# An antibody Fv against a RelE/ParE family toxin

The binder covers a patch where two helical stretches meet a short strand on a type II toxin-antitoxin system RelE/ParE family toxin from Chloroflexota. Valine, leucine and alanine make part of this surface nonpolar, while arginine and lysine add positive charge.

Target sequence: MAARYQVKLHPDVRSDLAALDKALQRQAAKQLRKLGSHPFAGKPLGHKYGLDLTGYRSLYFGGKRYRIVYRVDEASRTVWVIAIARRVGFEAYRLAARRAEE

Starting heavy and light variable domains: VH: EVQLVESGGGLVKPGGSLRLSCAASGFTFDDYDMHWVRQTPEKRLEWVATIDLYEIEIYFPDSVKGRFTISRDNAKNSLYLQMNSLRAEDTAVYYCARRLKVPGKYYPGGLDVWGQGTTVTVSS VL: DIVMTQTPLSLSVTPGQPASISCKSSQRLVNRDGDNMLNWYLQKPGQSPQLLIYYASSRDSGVPDRFSGSGSGTDFTLKISRVEAEDVGVYYCMQSYSHIRTFGGGTKVEIK

Modelled complex:
Amino acid sequence: MAARYQVKLHPDVRSDLAALDKALQRQAAKQLRKLGSHPFAGKPLGHKYGLDLTGYRSLYFGGKRYRIVYRVDEASRTVWVIAIARRVGFEAYRLAARRAEE
Amino acid sequence: EVQLVESGGGLVKPGGSLRLSCAASGFTFDDYDMHWVRQTPEKRLEWVATIDLYEIEIYFPDSVKGRFTISRDNAKNSLYLQMNSLRAEDTAVYYCARRLKVPGKYYPGGLDVWGQGTTVTVSS
Amino acid sequence: DIVMTQTPLSLSVTPGQPASISCKSSQRLVNRDGDNMLNWYLQKPGQSPQLLIYYASSRDSGVPDRFSGSGSGTDFTLKISRVEAEDVGVYYCMQSYSHIRTFGGGTKVEIK
């Protein structure tokens, strides 16, 4: 049995999800649930466009039109979901960088 | 009318298993976080499980973590509590409860709708 | 876990008189929005608990205005301005600040 991770949402991610239509919410939720058993499924991020997201990962959903940004804390076996946004420029990464400083 | 109805309680021996169900009606079930709360014979209230509307954030106190699982079937407006490795101290009335949504607020209100409860007795 | 301490354990009140119940938490319950994550419930004899107050001072729908909640941080109070026969039961506070919710031990209110 692969170890299971607890998935936790940044408070603002609930608002990110609520802004999507119901079909997209279901698609995002499916990807988020998958992170509990496959926490490293997302693509690692680094320093890009003036943002340092080293240690964070991203997944796509909604026909790759949307992006989930998260990080994995292996010590506590926790996946912290930081931002969900449309894949327009680097919006999800910008939100994640801002929310990470909080 | 908003309603929650629990079922599945009964008498079970220590180490046994039991599955509780909660049927919801009168509201859009898949828009709400749901909880199980139990009341001991001494009348203490203990929260025992949370599952959010997306089935992502699931929480348990240490007293039941690893033994209980919570699930929901939004198509059937139903909430479940699977209880394994039951102990005498799990004896209680088990309530299904809905989290109050407060307009414009992320953080939870209290539990605004409760069922009538179902009794679980764990005894030799 | 956040410990919730209620006092008194019981009250015997003459009808029409006020009642006051204290709930203290082992840590502050204020969230990032400035709301106190403290809830009050009444369990009438033979019934399930019912929500009275959320966010320390907000009355749930249908709750009479003789019930009021106050306090912030770690110290919270529920007041009943004029106790009626239908107010008999056990009152519980609950914190929802943590994902690990905890209740106070309860305060039994009786009419004498």

Residues are numbered sequentially along each chain, without an antibody numbering scheme. All structures and effects on binding come from computer modelling, and none has been measured. Each step makes one swap in the current lead, which at first is the starting design.

## Heavy-chain loops along the helices and strand

Step 1. What does heavy Y54L, in CDR-H2, do to binding?

Prediction: Predicted affinity is about the same, and the current lead stays. Heavy Y54 rests against target L17, Q25 and A29, hydrogen-bonds to Q25 and has a backbone hydrogen bond with target R33. Leucine retains only the A29 contact and the backbone bond. A nonpolar side chain plausibly suits this spot, but the contacts do not explain why the losses cost so little.

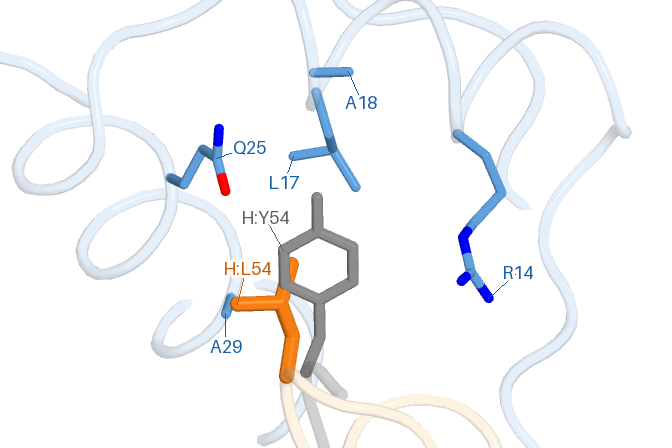
Heavy Y54L is shown with the old side chain in gray, the new one in orange and target R14, L17, A18, Q25 and A29 in blue. Throughout, dashed lines are the polar contacts of just the one model drawn; the text follows the consensus of the predictions, so the two can differ.

Step 2. How does the design fare with heavy Y59S, further along CDR-H2?

Prediction: It comes out level in the prediction, so the swap is not kept. The tyrosine lies against target Q6 on the strand, whereas the short serine has no lasting contact. Elsewhere, heavy Y106 now meets target S15 and heavy Y107 meets target P11. Either the Q6 contact is worth little or these gains offset it.

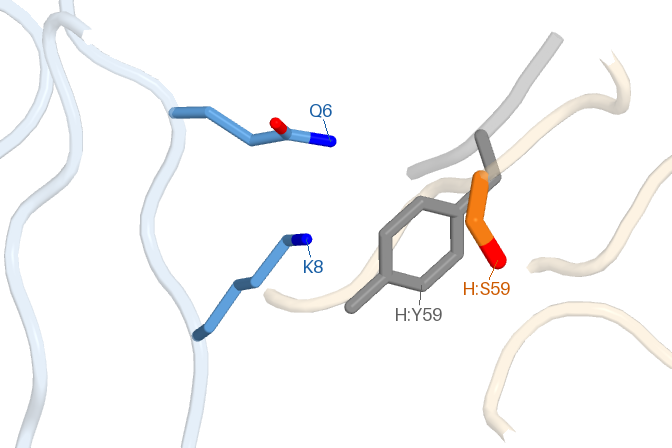
Heavy Y59S is shown beside target Q6 and K8.

Step 3. What follows from heavy D31Y, which trades an acid for a ring in CDR-H1?

Prediction: There is no clear change in predicted affinity, and the aspartate stays. Heavy D31 forms a salt bridge with target K22, which the tyrosine only grazes. This charge pair appears to contribute little, as is common for salt bridges open to water.

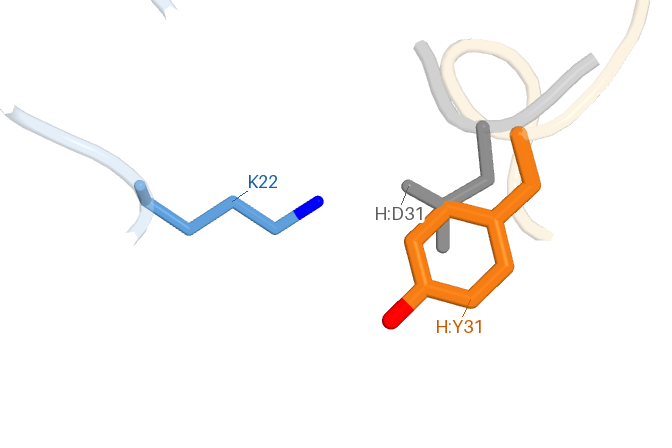
Heavy D31Y is shown with target K22.

Step 4. Does heavy I56L, an exchange of isomers in CDR-H2, make a difference?

Prediction: The swap is predicted to weaken binding and is dropped. Isoleucine sits among target V7, A29 and L32. Leucine keeps L32 but exchanges the other two for target L9 and R33. The side chains are equal in size, so shape is the likely cause: branching close to the backbone may fit this nonpolar cluster better.

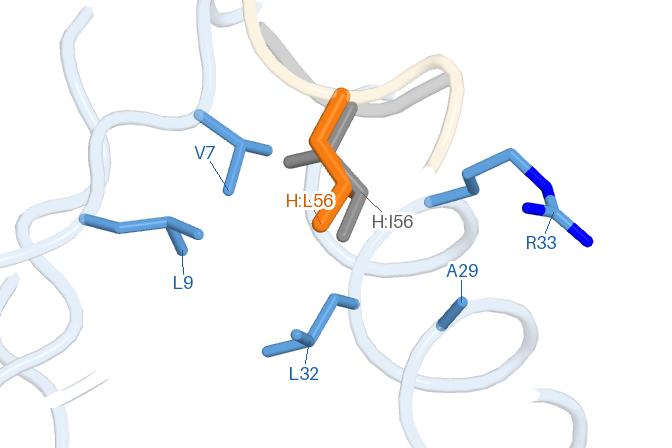
Heavy I56L is shown among target V7, L9, A29, L32 and R33.

Step 5. What happens when heavy Y54F removes a hydroxyl from CDR-H2?

Prediction: Predicted affinity falls, and the current lead stands. Phenylalanine keeps the packing against target L17, Q25 and A29 and the backbone bond with target R33, but cannot hydrogen-bond to Q25. Heavy Y106 gains a hydrogen bond to the backbone of target P11. The missing Q25 bond cannot be the whole explanation, since leucine also lacks it at no clear cost. Perhaps a ring held against that polar side chain needs a polar group of its own, while leucine avoids the contact altogether.

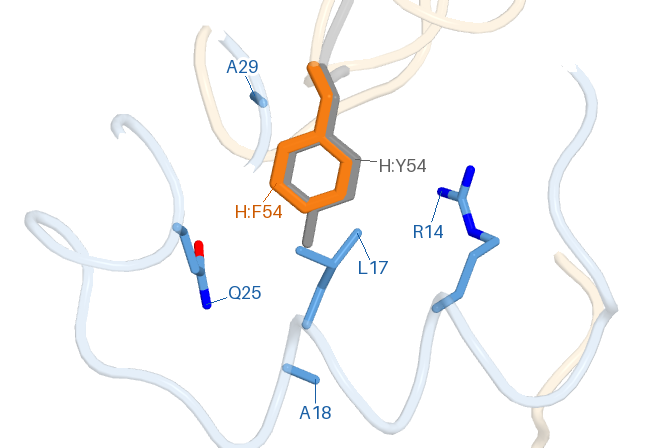
Heavy Y54F is shown with target R14, L17, A18, Q25 and A29.

## CDR-L1 and CDR-H3

Step 6. How does light R32F, in CDR-L1, compare with the current lead?

Prediction: It comes out far behind in the prediction and is discarded. The arginine leans on target P11, while phenylalanine finds no stable partner, and heavy Y107 takes up contact with the proline. This modest rearrangement hardly accounts for so large a drop. The lost positive charge may matter, given that acidic target D12 is next in the chain.

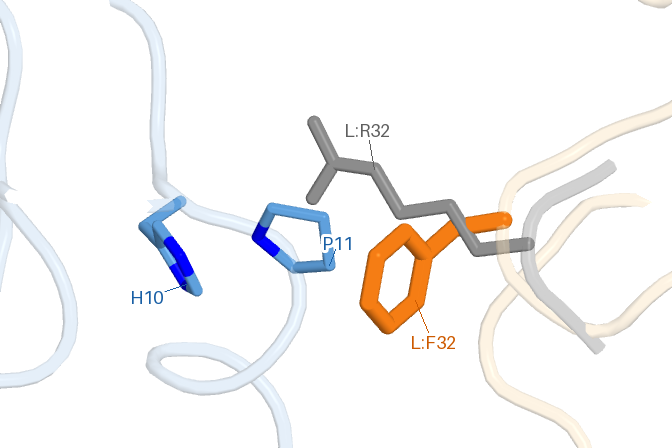
Light R32F is shown near target H10 and P11.

Step 7. What is the effect of heavy Y106F, in CDR-H3?

Prediction: Predicted affinity holds about steady, and the tyrosine is retained. Heavy Y106 lies against target P11 and R14. Phenylalanine keeps R14, and neighbouring heavy Y107 picks up P11. The hydroxyl seems dispensable in this setting, perhaps because the loop still covers both target residues.

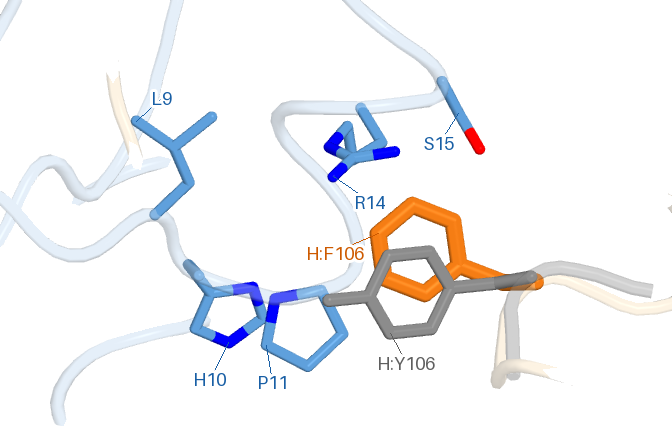
Heavy Y106F is shown alongside target L9, H10, P11, R14 and S15.

## CDR-H2 and neighbouring CDR-H1

Step 8. Where does heavy Y54W, with its larger ring system, leave the design?

Prediction: Predicted affinity is higher, and this variant becomes the current lead. Like tyrosine, tryptophan contacts target L17 and A29, hydrogen-bonds to target Q25 and has the backbone bond with target R33. It no longer packs against Q25, but reaches target L9 and R14. Meanwhile, R14 loses its salt bridge with heavy D52 and its contact with heavy Y106. The indole probably outweighs these losses by covering more nonpolar surface while still offering a hydrogen-bond donor.

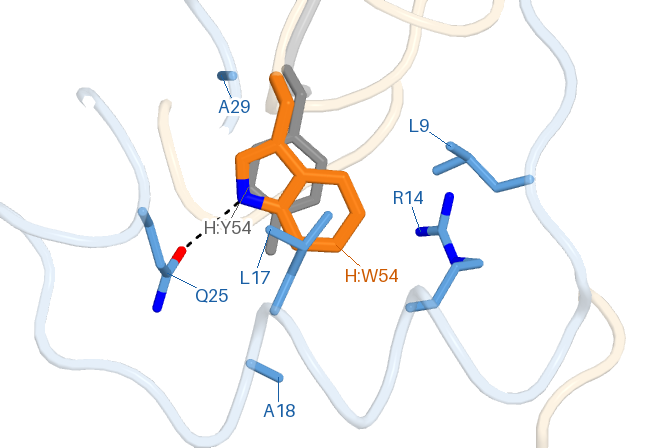
Heavy Y54W is shown with target L9, R14, L17, A18, Q25 and A29.

Step 9. What does heavy W54E do by placing an acid at the same position?

Prediction: Predicted affinity falls sharply, so tryptophan stays. The glutamate variant cannot be placed reliably on the target, leaving no new contacts to compare. It probably suffers from removing the ring that spans target L9, R14, L17 and A29 and putting a charge against a largely nonpolar patch.

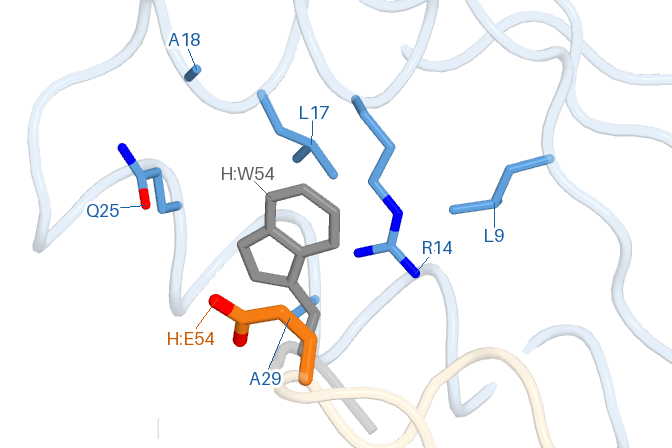
The site of heavy W54E is shown with target L9, R14, L17, A18, Q25 and A29.

Step 10. How does heavy D33E, which lengthens an acid in CDR-H1, affect binding?

Prediction: The variant comes out behind in the prediction and is set aside. Aspartate forms a salt bridge with target R14, but glutamate holds no consistent contact despite having the same charge. Heavy Y106 gains a hydrogen bond to the backbone of target P11, and heavy R99 is no longer close to the similarly charged R14, yet these changes do not make up the difference. The bridge seems to depend on the shorter side chain's geometry.

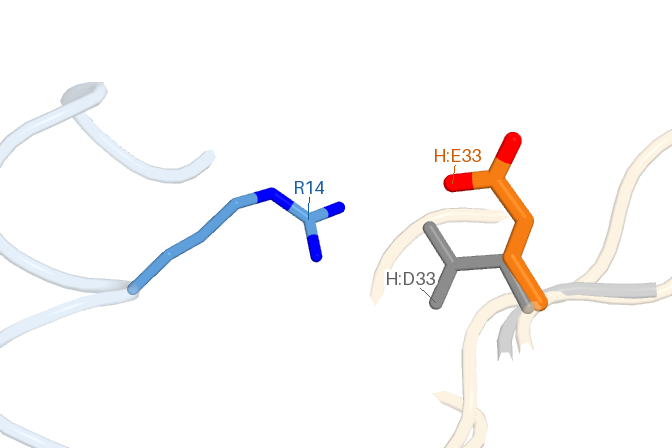
Heavy D33E is shown with target R14.

Step 11. What about heavy E55D, which shortens an acid in CDR-H2?

Prediction: Modelled binding is essentially unchanged, and the glutamate remains. Both side chains merely brush target R33, although heavy Y106 regains contact with target R14 in the variant. With no close partner to align with, the acid's length probably matters little.

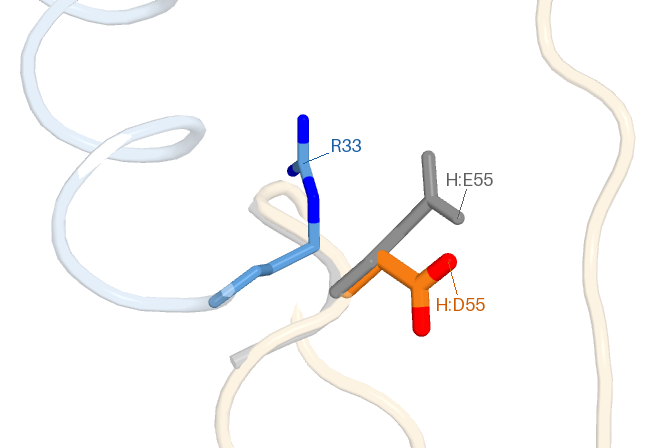
Heavy E55D is shown near target R33.

Step 12. How does the design respond when heavy I56V trims a carbon from CDR-H2?

Prediction: The swap is predicted to strengthen binding, and it joins heavy W54 in the current lead. In the tryptophan background, isoleucine touches target V7, L9, A29 and L32, and valine touches the same residues, so the contacts alone do not explain the gain. Valine shares the branch near the backbone that leucine lacks, and may preserve that fit with less crowding.

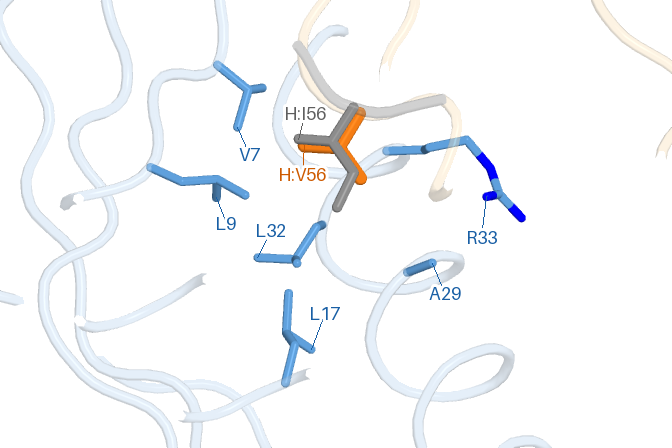
Heavy I56V is shown among target V7, L9, L17, A29, L32 and R33.

## Charged positions and loop edges of the heavy chain

Step 13. What comes of removing a CDR-H3 side chain with heavy R99G?

Prediction: The two designs are about even in predicted affinity, so the arginine stays. Heavy R99 sits near target R14, positive beside positive. Glycine ends that encounter and makes no contact itself, but heavy Y106 loses the hydrogen bond it has with target S15 in the current lead. The repulsion may be mild with binder acids nearby, or its relief may be cancelled by the lost bond.

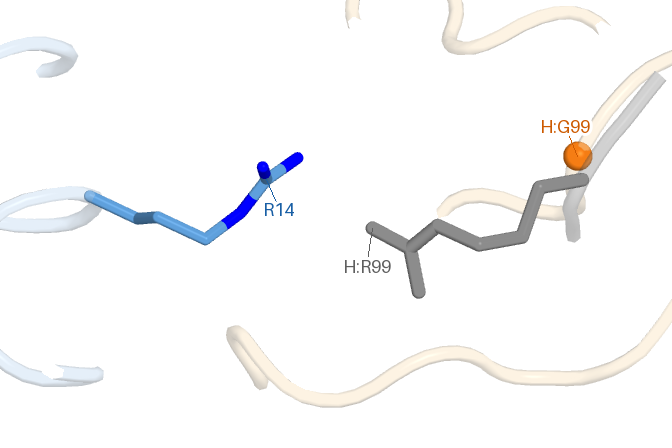
Heavy R99G is shown with target R14.

Step 14. How does heavy E57M, from acidic to nonpolar in CDR-H2, turn out?

Prediction: Predicted affinity is much lower, and the swap is rejected. Glutamate lies along target K8 and L9, hydrogen-bonds to the L9 backbone and forms a salt bridge with target R14. Methionine still touches L9 and R14, and light H99 now meets K8, but both polar links are gone. The carboxylate appears to tie the binder to strand and helix at once, which packing alone does not replace.

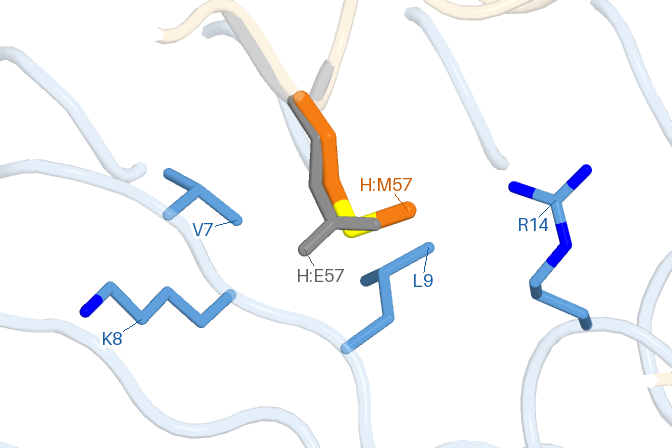
Heavy E57M is shown beside target V7, K8, L9 and R14.

Step 15. What results when heavy G109N adds a side chain to CDR-H3?

Prediction: Predicted affinity rises, and the swap is carried into the current lead with heavy W54 and V56. Neither glycine nor asparagine has a sustained contact with the target. Instead, heavy Y106 gains a backbone hydrogen bond with target R14 and packing against target A18, while giving up its hydrogen bond to target S15. Heavy Y107 also leaves target P11. The benefit is probably indirect, with the less flexible residue favoring a different loop shape.

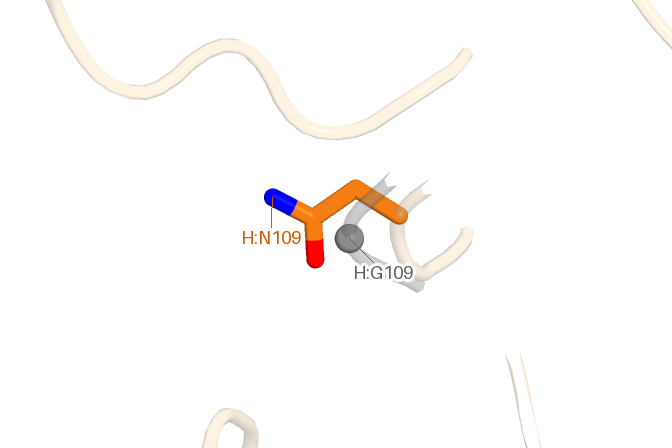
Heavy G109N is shown with no target residue close enough to be drawn.

Step 16. What does heavy D30G change by taking an acid out of CDR-H1?

Prediction: It makes little difference to predicted affinity and is not adopted. The aspartate only skims target K22, and glycine has no persistent contact. As with the swap at heavy position 31, this suggests that acids near that lysine add little.

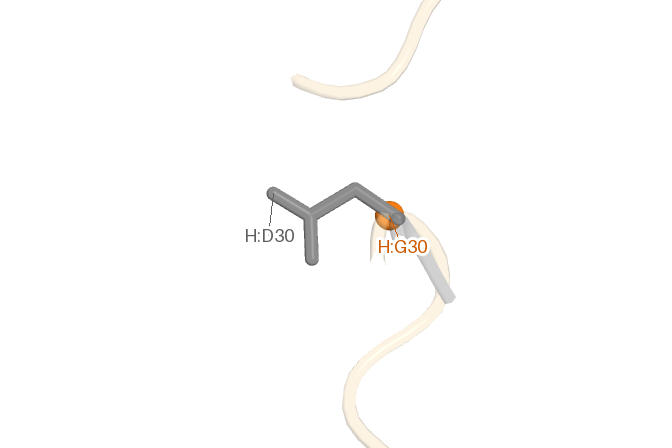
Heavy D30G is shown without target residues, as none lies close enough to be drawn.

## The interface as a whole

The best design of the series carries heavy Y54W+I56V+G109N, and its predicted affinity is far higher than that of the starting design.

Its sequence: VH: EVQLVESGGGLVKPGGSLRLSCAASGFTFDDYDMHWVRQTPEKRLEWVATIDLWEVEIYFPDSVKGRFTISRDNAKNSLYLQMNSLRAEDTAVYYCARRLKVPGKYYPNGLDVWGQGTTVTVSS VL: DIVMTQTPLSLSVTPGQPASISCKSSQRLVNRDGDNMLNWYLQKPGQSPQLLIYYASSRDSGVPDRFSGSGSGTDFTLKISRVEAEDVGVYYCMQSYSHIRTFGGGTKVEIK

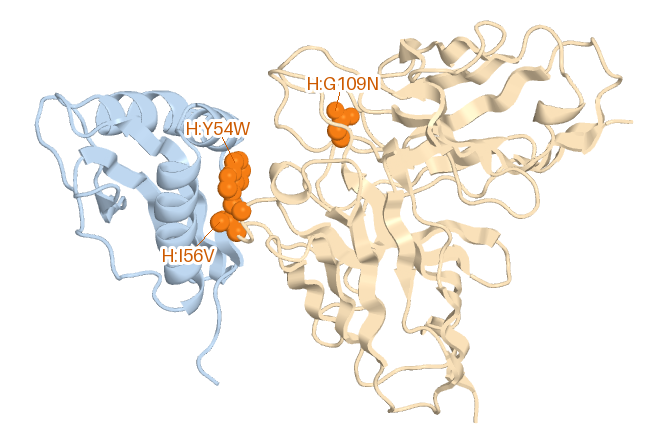
The whole complex is shown with the target in pale blue, the binder in pale orange and the side chains of heavy Y54W+I56V+G109N as orange spheres.

In this confidently modelled interface, CDR-H2 covers the target's nonpolar patch. The predictions favor tryptophan at heavy 54, where a broad ring spans target L9, R14, L17 and A29 and hydrogen-bonds to target Q25. At heavy 56 they favor the small, branched valine against target V7, L9, A29 and L32.

Around target R14, they favor precisely placed acids: aspartate at heavy 33 and glutamate at heavy 57, which also bonds to the strand backbone. Heavy D52 bridges to R14 in the best design too, though no swap tests it. Arginine is preferred to phenylalanine at light 32, and in this design it forms salt bridges with target D12 and E102. Asparagine is preferred to glycine at heavy 109, apparently for its effect on CDR-H3.

Heavy positions 30, 31, 55, 59, 99 and 106 each tolerate the one swap tried there. The predictions argue against phenylalanine at heavy 54, leucine at heavy 56 and a longer acid at heavy 33. They argue most strongly against glutamate at heavy 54 and against trading the charges of heavy E57 or light R32 for nonpolar side chains.